# Fitting a nanobody to a DUF985 protein

A single tryptophan sits on a strand of the target, near a short acidic loop and a helical stretch bearing a phenylalanine and a leucine. This is the site a nanobody is designed to cover on a DUF985 domain-containing protein from Spirochaetota. All structures and outcomes here are computed from models of the interface, not measured.

Target sequence: MNLKEYAKTFDLLPLEGEGGFFRRVHTFKDGSVIYYALDKEDFSHTHRLMTEEVWFHLDGSPVTIVLIDPEGNEEEHLLDKSNPILVVPGLWWQSARPKEGAALCATVMSPAWNEEEFTLAEEAFVNLHPKTRRLVQ

Starting nanobody: EVQLVESGGGLVQTGGSLRLSCTASGSISKFPSMGWYRQVPGTQYELVAGIVSRTTLVYEDSVKGRFTISRDNAKNTLYLQMNSLKPEDTGMYYCAGVDILTGRASWGQGTQVTVSS

This is the structural model for those sequences.
Amino acid sequence: MNLKEYAKTFDLLPLEGEGGFFRRVHTFKDGSVIYYALDKEDFSHTHRLMTEEVWFHLDGSPVTIVLIDPEGNEEEHLLDKSNPILVVPGLWWQSARPKEGAALCATVMSPAWNEEEFTLAEEAFVNLHPKTRRLVQ
Amino acid sequence: EVQLVESGGGLVQTGGSLRLSCTASGSISKFPSMGWYRQVPGTQYELVAGIVSRTTLVYEDSVKGRFTISRDNAKNTLYLQMNSLKPEDTGMYYCAGVDILTGRASWGQGTQVTVSS
Repeated sequence: MNLKEYAKTFDLLPLEGEGGFFRRVHTFKDGSVIYYALDKEDFSHTHRLMTEEVWFHLDGSPVTIVLIDPEGNEEEHLLDKSNPILVVPGLWWQSARPKEGAALCATVMSPAWNEEEFTLAEEAFVNLHPKTRRLVQ
Repeated sequence: EVQLVESGGGLVQTGGSLRLSCTASGSISKFPSMGWYRQVPGTQYELVAGIVSRTTLVYEDSVKGRFTISRDNAKNTLYLQMNSLKPEDTGMYYCAGVDILTGRASWGQGTQVTVSS
């Protein structure tokens, strides 16, 4: 499926700032769950959350996820059918982009997402981190 | 707010060398990652060389083997040694320190490098 087909099938809307398409599926007392769809052109740009986020691969292309820890070290992960779950610690920077076509994921945050807990990286920050730069260029 | 000031730019012939310095008003140890960026007129900034996670060196392919980045925390200074300069290296060179907590950069004012044929 392409990104437009995922968006139609799962009733997704554009995610402002970060990129991709999402829909909040549920909010419980201490967390939230979304569908999240992305492709090579519309993907998760470099951002930081104050809280932990868990990614689940549901369908489509493998997704490359690059993390930056609080010391500036980069980690590259592949989210796919063989490795379908990735935990992103709070305060780490993250970027995600599919390798081939569109992908459908779910993410869980605990506590629930809050706009005050979201920060986009500036271009200079991205460009200094080679794995991140290579992913998001 | 830490201020960054570049120096050492100038006019040099092809094949020549320059050493750029970037001196901070405060401790550069607050920046685990720092870099030198350059701007060619009409384009966006491009990373030339960086120090990532305090120790990992990064270079753009076009400058590898010719440029060397280093930092001296005691002098609060980041350096860029530029050897075997080419006309294509001409541009405004900026020092930046990246704040890992905010994802923002602190920039210097820039120093001009002009390489004549």

Numbering runs sequentially along each chain and follows no antibody scheme. At the start, the binder's CDR3 loop lies across the target's Trp93, Glu122 and Phe125. CDR2 reaches the target's Glu71 loop, and CDR1, CDR2, CDR3 and the framework all touch its Leu128. Each trial makes one or two substitutions in the template, meaning the best nanobody so far, and is compared with it.

## CDR3 and CDR2 around the Phe125 helix

The first trial, Gly103Ser in CDR3, is predicted to be advantageous. The glycine offers only a backbone hydrogen bond to the target's Glu122. Serine also bonds to that backbone and additionally packs against the target's Trp93, Ala121 and Phe125. The binder's Ser53 and Ala105 each give up a hydrogen bond, but filling this small space with a polar side chain appears to be worth more. Ser103 joins the template.

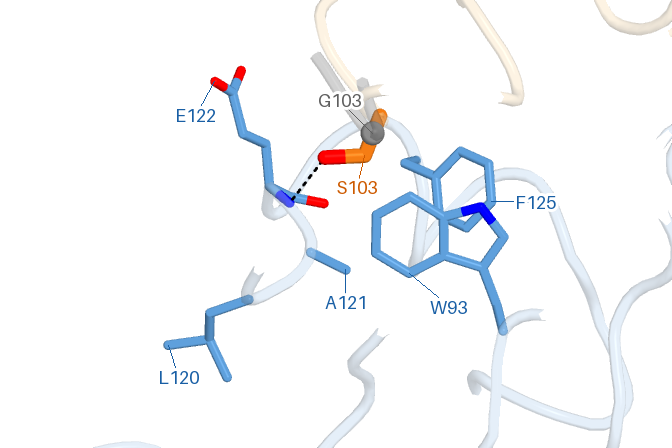
Gly103Ser near the target's Trp93, Ala121, Glu122 and Phe125, with the old side chain in gray, the new one in orange and target residues in blue. Dashes in these pictures mark polar contacts in a single prediction; some don't hold up in repeat predictions, and the text doesn't count them.

Pairing Val52Met in CDR2 with Thr102Trp in CDR3 is predicted to be severely damaging. In the template, Val52 rests on the target's Leu128, while Thr102 only grazes its Arg48, Trp93 and Thr119. The variant cannot be placed reliably on the target. Both new side chains are larger, so crowding is plausible, but either could be responsible.

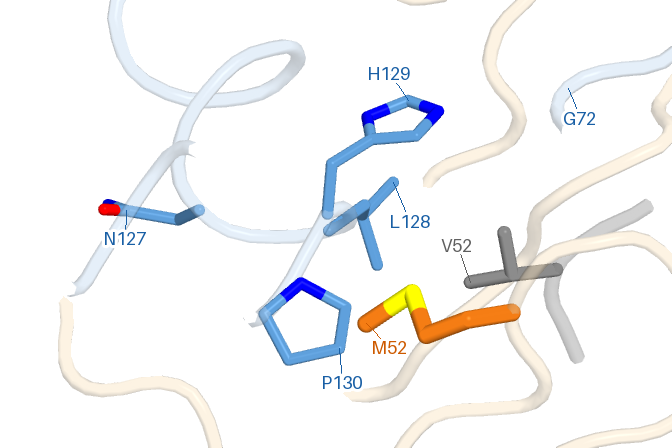
Val52Met, with the target's Gly72, Leu128, His129 and Pro130.

Gly50Lys, in CDR2, is also expected to be highly damaging. Gly50 makes only faint contact with the target's Leu128, and the lysine variant has no dependable binding pose. A long, charged chain probably cannot fit where that leucine meets the nanobody. A glycine with few contacts may still be supplying necessary room.

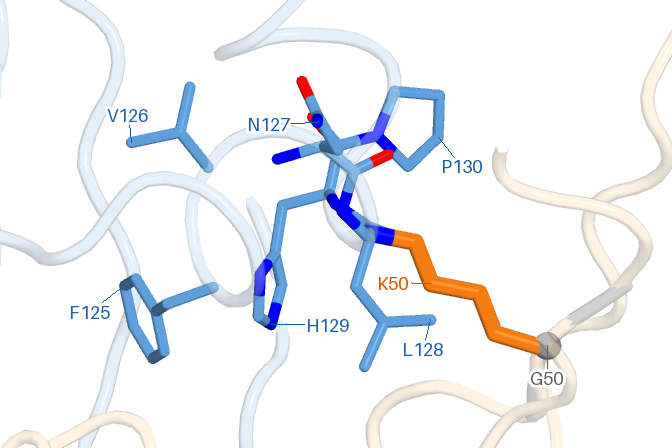
Gly50Lys laid onto the template's pose, beside the target's Phe125 to Pro130.

In CDR3, Arg104Lys is predicted to be tolerated, with no real change. Both side chains are long and positive, and both lie against the target's Glu122, which likely makes them interchangeable here. The binder's Ser53 regains its hydrogen bond to the backbone of the target's Glu71, to no net benefit. The template keeps arginine.

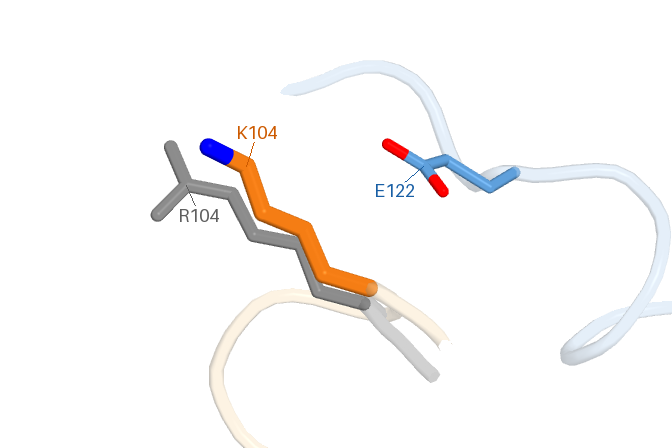
Arg104Lys and the target's Glu122.

## The Glu71 loop and its neighbors

The next trial, Ser53Phe in CDR2, comes out as tolerated in the prediction. Serine touches the target's Gly72 and Asn73 and hydrogen bonds to the latter, whereas phenylalanine leans on its Glu71. The binder also loses Arg54's salt bridge to Glu71, Ser33's contact with Leu128 and Ile100's with Pro70. That so much can go without a penalty suggests the polar links to this loop contribute little. Ser53 stays for now.

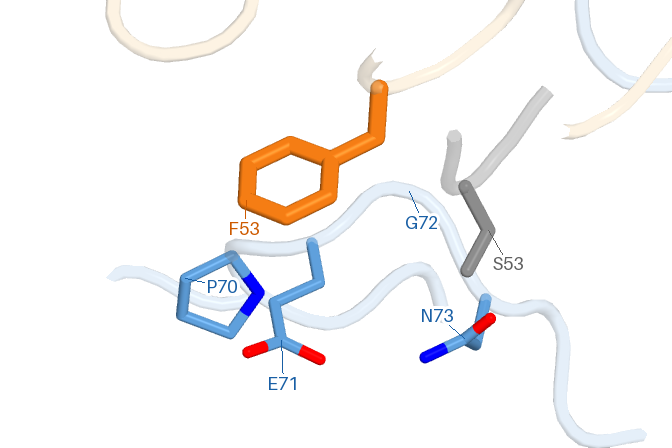
Ser53Phe, with the target's Pro70, Glu71, Gly72 and Asn73.

Making Ser53Gly and Arg54Gly together is predicted to be advantageous. The hydrogen bond to the target's Asn73 and the salt bridge to its Glu71 disappear, and the glycines merely brush the loop. Meanwhile the binder's Ser33, in CDR1, gains a hydrogen bond to the target's His129. A slimmer, more flexible CDR2 may let the nanobody settle better against that region, though neither glycine can be credited alone. Both are carried forward.

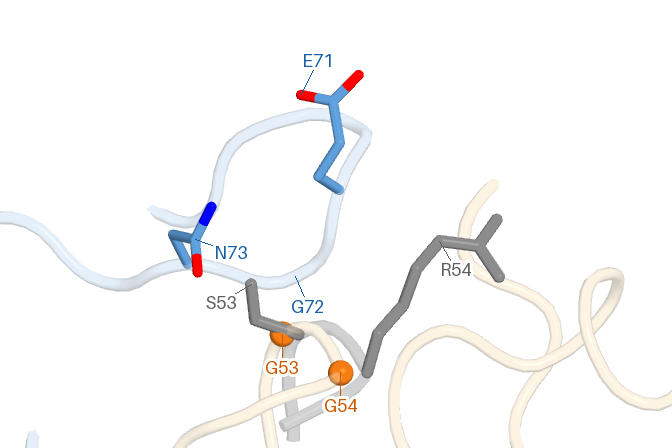
Ser53Gly and Arg54Gly beside the target's Glu71, Gly72 and Asn73.

The CDR3 pair Ile100Phe and Thr102Arg is computed to be very damaging. Ile100 sits between the target's Pro70 and Phe125 while its backbone bonds to Trp93, and Thr102 has only glancing contacts. No convincing complex forms for the variant. An aromatic ring may be too big for the isoleucine's slot, or the new arginine may be repelled by the target's Arg48.

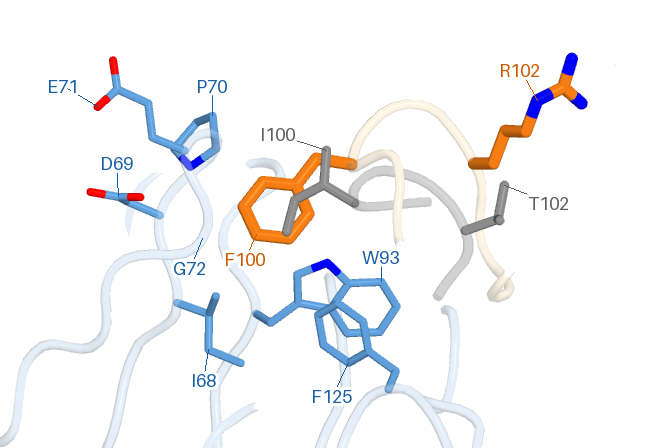
Ile100Phe and Thr102Arg, with the target's Ile68 to Gly72, Trp93 and Phe125.

Back in CDR2, Gly53Arg is predicted to be damaging. Where glycine hardly meets the target, arginine forms a salt bridge with Glu71 and a hydrogen bond to the backbone of Pro70. The binder's Leu47 also reaches the target's Asn127. However, CDR1 loses Pro32's contact with Glu71 and Ser33's hold on both Leu128 and His129. The attractive charge pair seems to come at the cost of more useful contacts, and Gly53 remains.

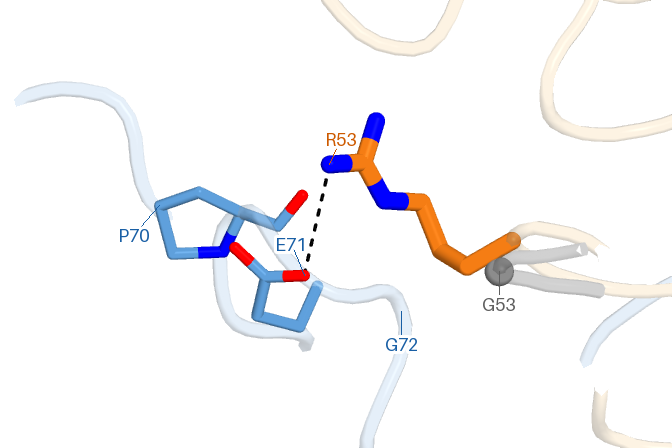
Gly53Arg near the target's Pro70, Glu71 and Gly72, with the template laid onto the variant's pose.

## Around Leu128 and Trp93

For Ser33Val in CDR1 combined with Ile100Ser in CDR3, the predicted effect is strongly damaging. Valine lacks the hydroxyl that Ser33 can offer the target's His129, and serine lacks the hydrophobic bulk that Ile100 sets against its Pro70 and Phe125. The variant's position on the target is too uncertain to show which loss matters more.

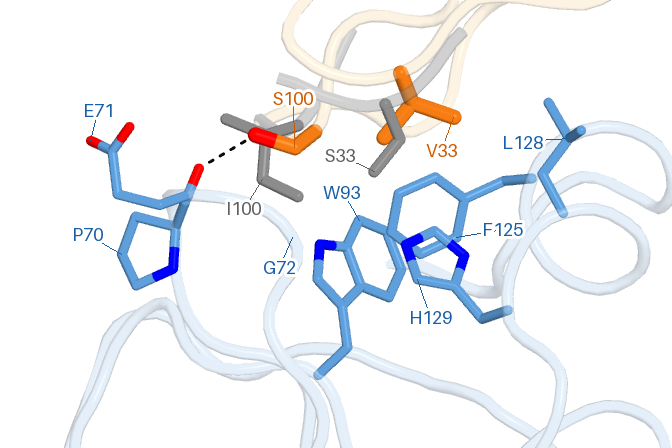
Ile100Ser and Ser33Val, with the target's Pro70, Trp93, Phe125, Leu128 and His129.

Two adjacent CDR1 substitutions, Pro32Glu and Ser33Gly, are predicted to be tolerated. Gly33 nearly lets go of the target's Leu128 and no longer bonds to His129. Glu32 takes over that hydrogen bond and touches the target's Gly72, where proline touched Glu71. Elsewhere, the binder's Leu47 and Val52 add contacts, and Glu60 gains a salt bridge to the target's Arg133 while Arg104 loses one to Glu122. His129 can apparently take a partner from either position, but the template is unchanged.

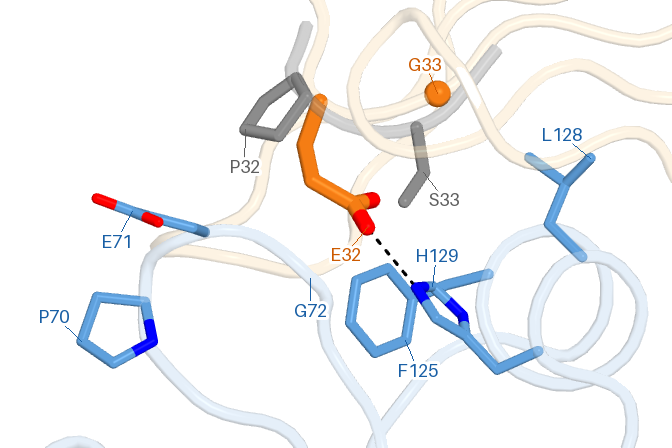
Pro32Glu and Ser33Gly, with the target's Glu71, Gly72, Leu128 and His129.

Met34Val in CDR1 together with Ser103Leu in CDR3 is expected to be severely damaging. Met34 scarcely reaches the target's Leu128, whereas Ser103 nestles among its Trp93, Ala121 and Phe125. The variant yields no trustworthy pose. Leucine may overfill a space that suits serine, although changing residue 34, which usually points into a nanobody's core, could also disturb CDR1.

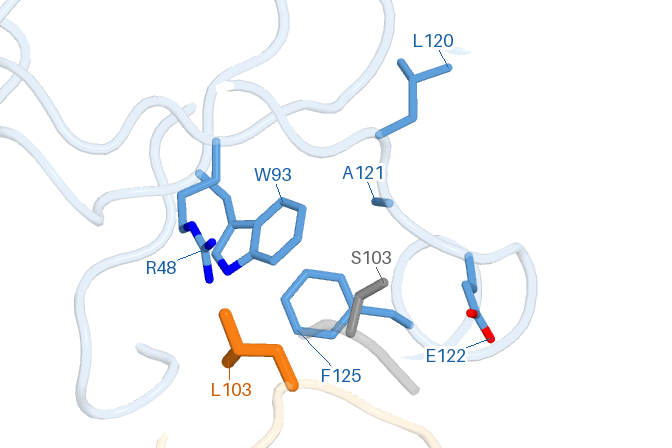
Ser103Leu laid onto the template's pose, among the target's Arg48, Trp93, Ala121, Glu122 and Phe125.

The trial combining Val52Ile with Ser103Gly is predicted to be heavily damaging. Isoleucine keeps the valine's contacts with the target's Leu128 and His129 and adds Pro130. Glycine gives up the packing against the target's Trp93, Ala121 and Phe125, leaving a backbone bond to Glu122, joined by another from the binder's Ala105. Since this reverses the first trial, the emptied space probably accounts for part of the loss. The isoleucine's share is unknown.

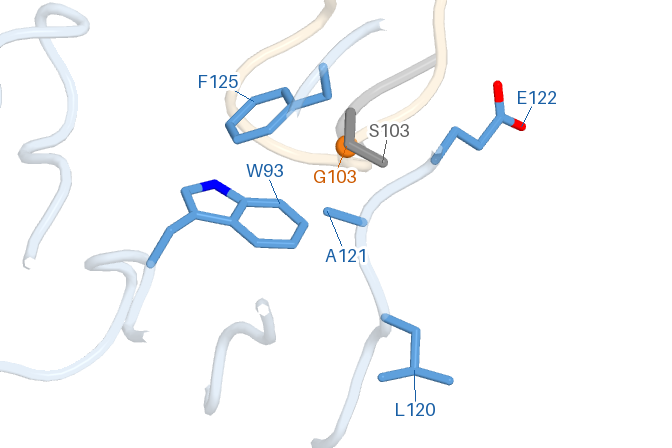
Ser103Gly, with the target's Trp93, Leu120, Ala121, Glu122 and Phe125.

## The helix at Arg133 and Arg134

Val58Glu in CDR2, made along with Leu101Ile in CDR3, is predicted to be advantageous. Glutamate preserves the valine's packing on the target's Pro130 and adds a salt bridge to its Arg134. Residue 101 bonds to the target's Arg48 through its backbone both before and after. The binder's Ser33 now also packs on His129, while Tyr37 and Trp107 lose interactions with the target's Ala124, and Val52 leaves Leu128. An acid facing a positively charged helix is the likeliest explanation, though it is not tested alone. Both substitutions enter the template.

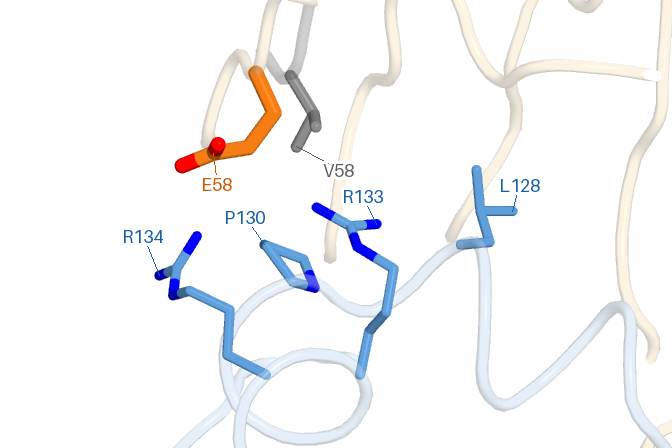
Val58Glu, with the target's Leu128, Pro130, Arg133 and Arg134.

Glu58Trp plus Val98Trp in CDR3 is computed to be highly damaging. Trp58 lies against the target's Arg133, abandoning Pro130 and the salt bridge to Arg134. Trp98 keeps the valine's contacts with the target's Phe125 and Leu128 and adds Ala124, which the binder's Tyr37 and Trp107 also regain. But Ser33 loses packing on His129, Val52 on Pro130 and Ser103 on Ala121. The large rings may be prying the surfaces out of register, on top of the lost charge pair.

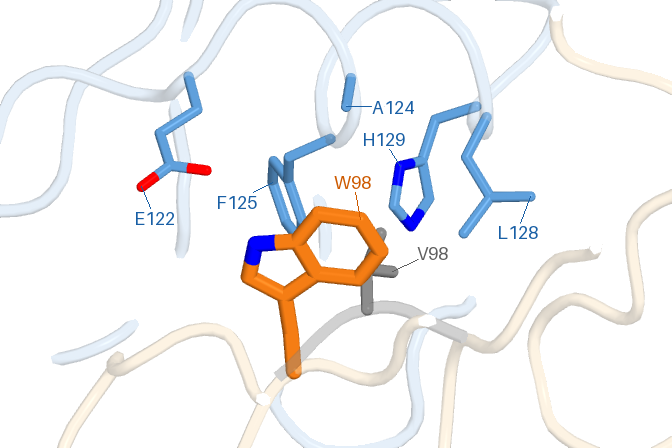
Val98Trp, with the target's Glu122, Ala124, Phe125, Leu128 and His129.

## CDR1 between Glu71 and His129

With Ser33Ile and Thr102Ser, the prediction is again strongly damaging. Ser33 packs on the target's Leu128 and His129 and hydrogen bonds to the histidine, while Thr102 only skims its Trp93 and Thr119. The variant has no reliable placement. A bulky, nonpolar residue at 33 is the more obvious suspect, yet every variant altering Thr102 has also fared badly, so the milder substitution cannot be cleared.

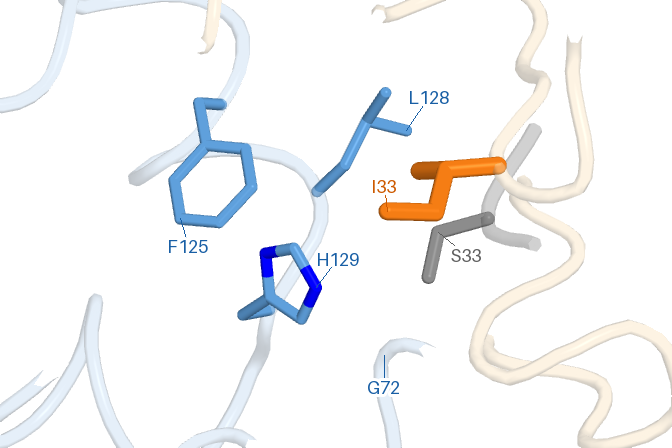
Ser33Ile, with the target's Gly72, Phe125, Leu128 and His129.

On its own, Pro32Ile is predicted to be very damaging. Isoleucine touches the target's Glu71 just as proline does. The binder's Ser33 loses its packing on His129, while Tyr37 gains a hydrogen bond to the backbone of the target's Ala124 and Glu58 a salt bridge to Arg133. These contacts do not explain so large a drop. A branched side chain may reshape CDR1, but proline is evidently not essential, since glutamate is tolerated here alongside Gly33.

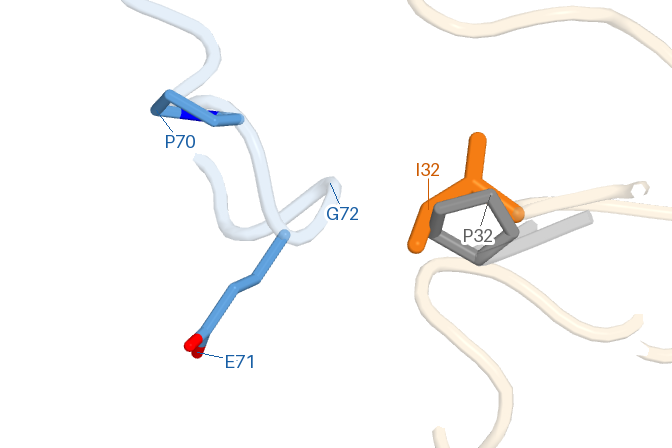
Pro32Ile beside the target's Pro70, Glu71 and Gly72.

Ser33Val paired with Ser103Gly is expected to be severely damaging. Valine still packs on the target's Leu128 and His129, but the hydrogen bond to the histidine is gone. Gly103 again vacates the space by the target's Trp93, Ala121 and Phe125, keeping a backbone bond to Glu122 as the binder's Ala105 gains one. Both losses plausibly contribute, and the template keeps its two serines.

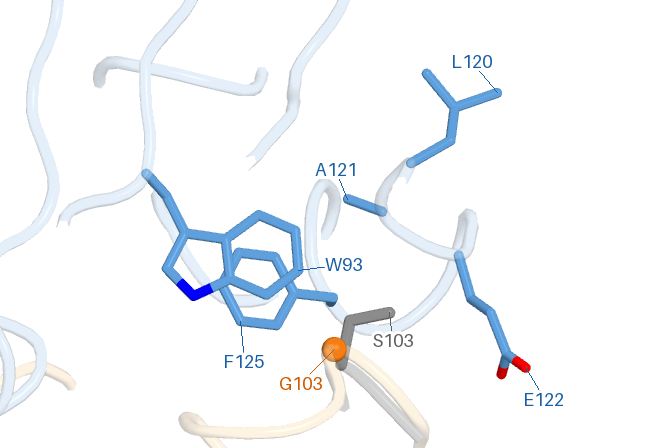
Ser103Gly near the target's Trp93, Ala121, Glu122 and Phe125.

## What this target wants

The best design carries Ser53Gly, Arg54Gly, Val58Glu, Leu101Ile and Gly103Ser. It is predicted to be far better than the starting nanobody, and its interface is modelled with confidence.

Final nanobody: EVQLVESGGGLVQTGGSLRLSCTASGSISKFPSMGWYRQVPGTQYELVAGIVGGTTLEYEDSVKGRFTISRDNAKNTLYLQMNSLKPEDTGMYYCAGVDIITSRASWGQGTQVTVSS

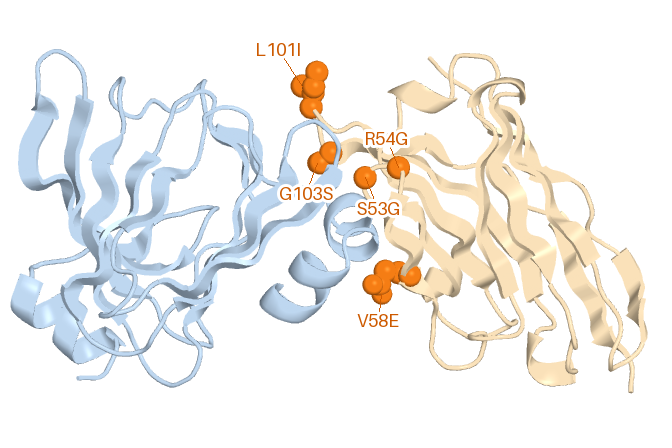
The final complex, with the target in pale blue, the binder in pale orange and side chains that differ from the start as orange spheres.

The predictions favor modest hydrophobic side chains against the target's Phe125 and Leu128, supplied by the binder's Val98, Ile100 and Leu47, with Gly50 leaving room. The space by the target's Trp93 suits a small polar residue at 103, where serine outperforms glycine. The backbones of binder residues 100 and 101 bond to the target's Trp93 and Arg48.

Around that center, the models favor a hydrogen-bond partner for the target's His129, such as Ser33, and an acid at 58 facing its Arg134. Either arginine or lysine serves at 104, beside the target's Glu122. Next to the Glu71 loop, a pair of glycines does better than residues that form salt bridges there.

The substitutions to avoid are lysine at 50, arginine at 53 and isoleucine at 32. Larger residues at 33, 52, 98 and 103, and any change at 100 or 102, also call for caution, although they are tried only in pairs. On this surface, the predictions favor preserving the fit around Phe125, Leu128 and His129 over adding contacts that disturb it.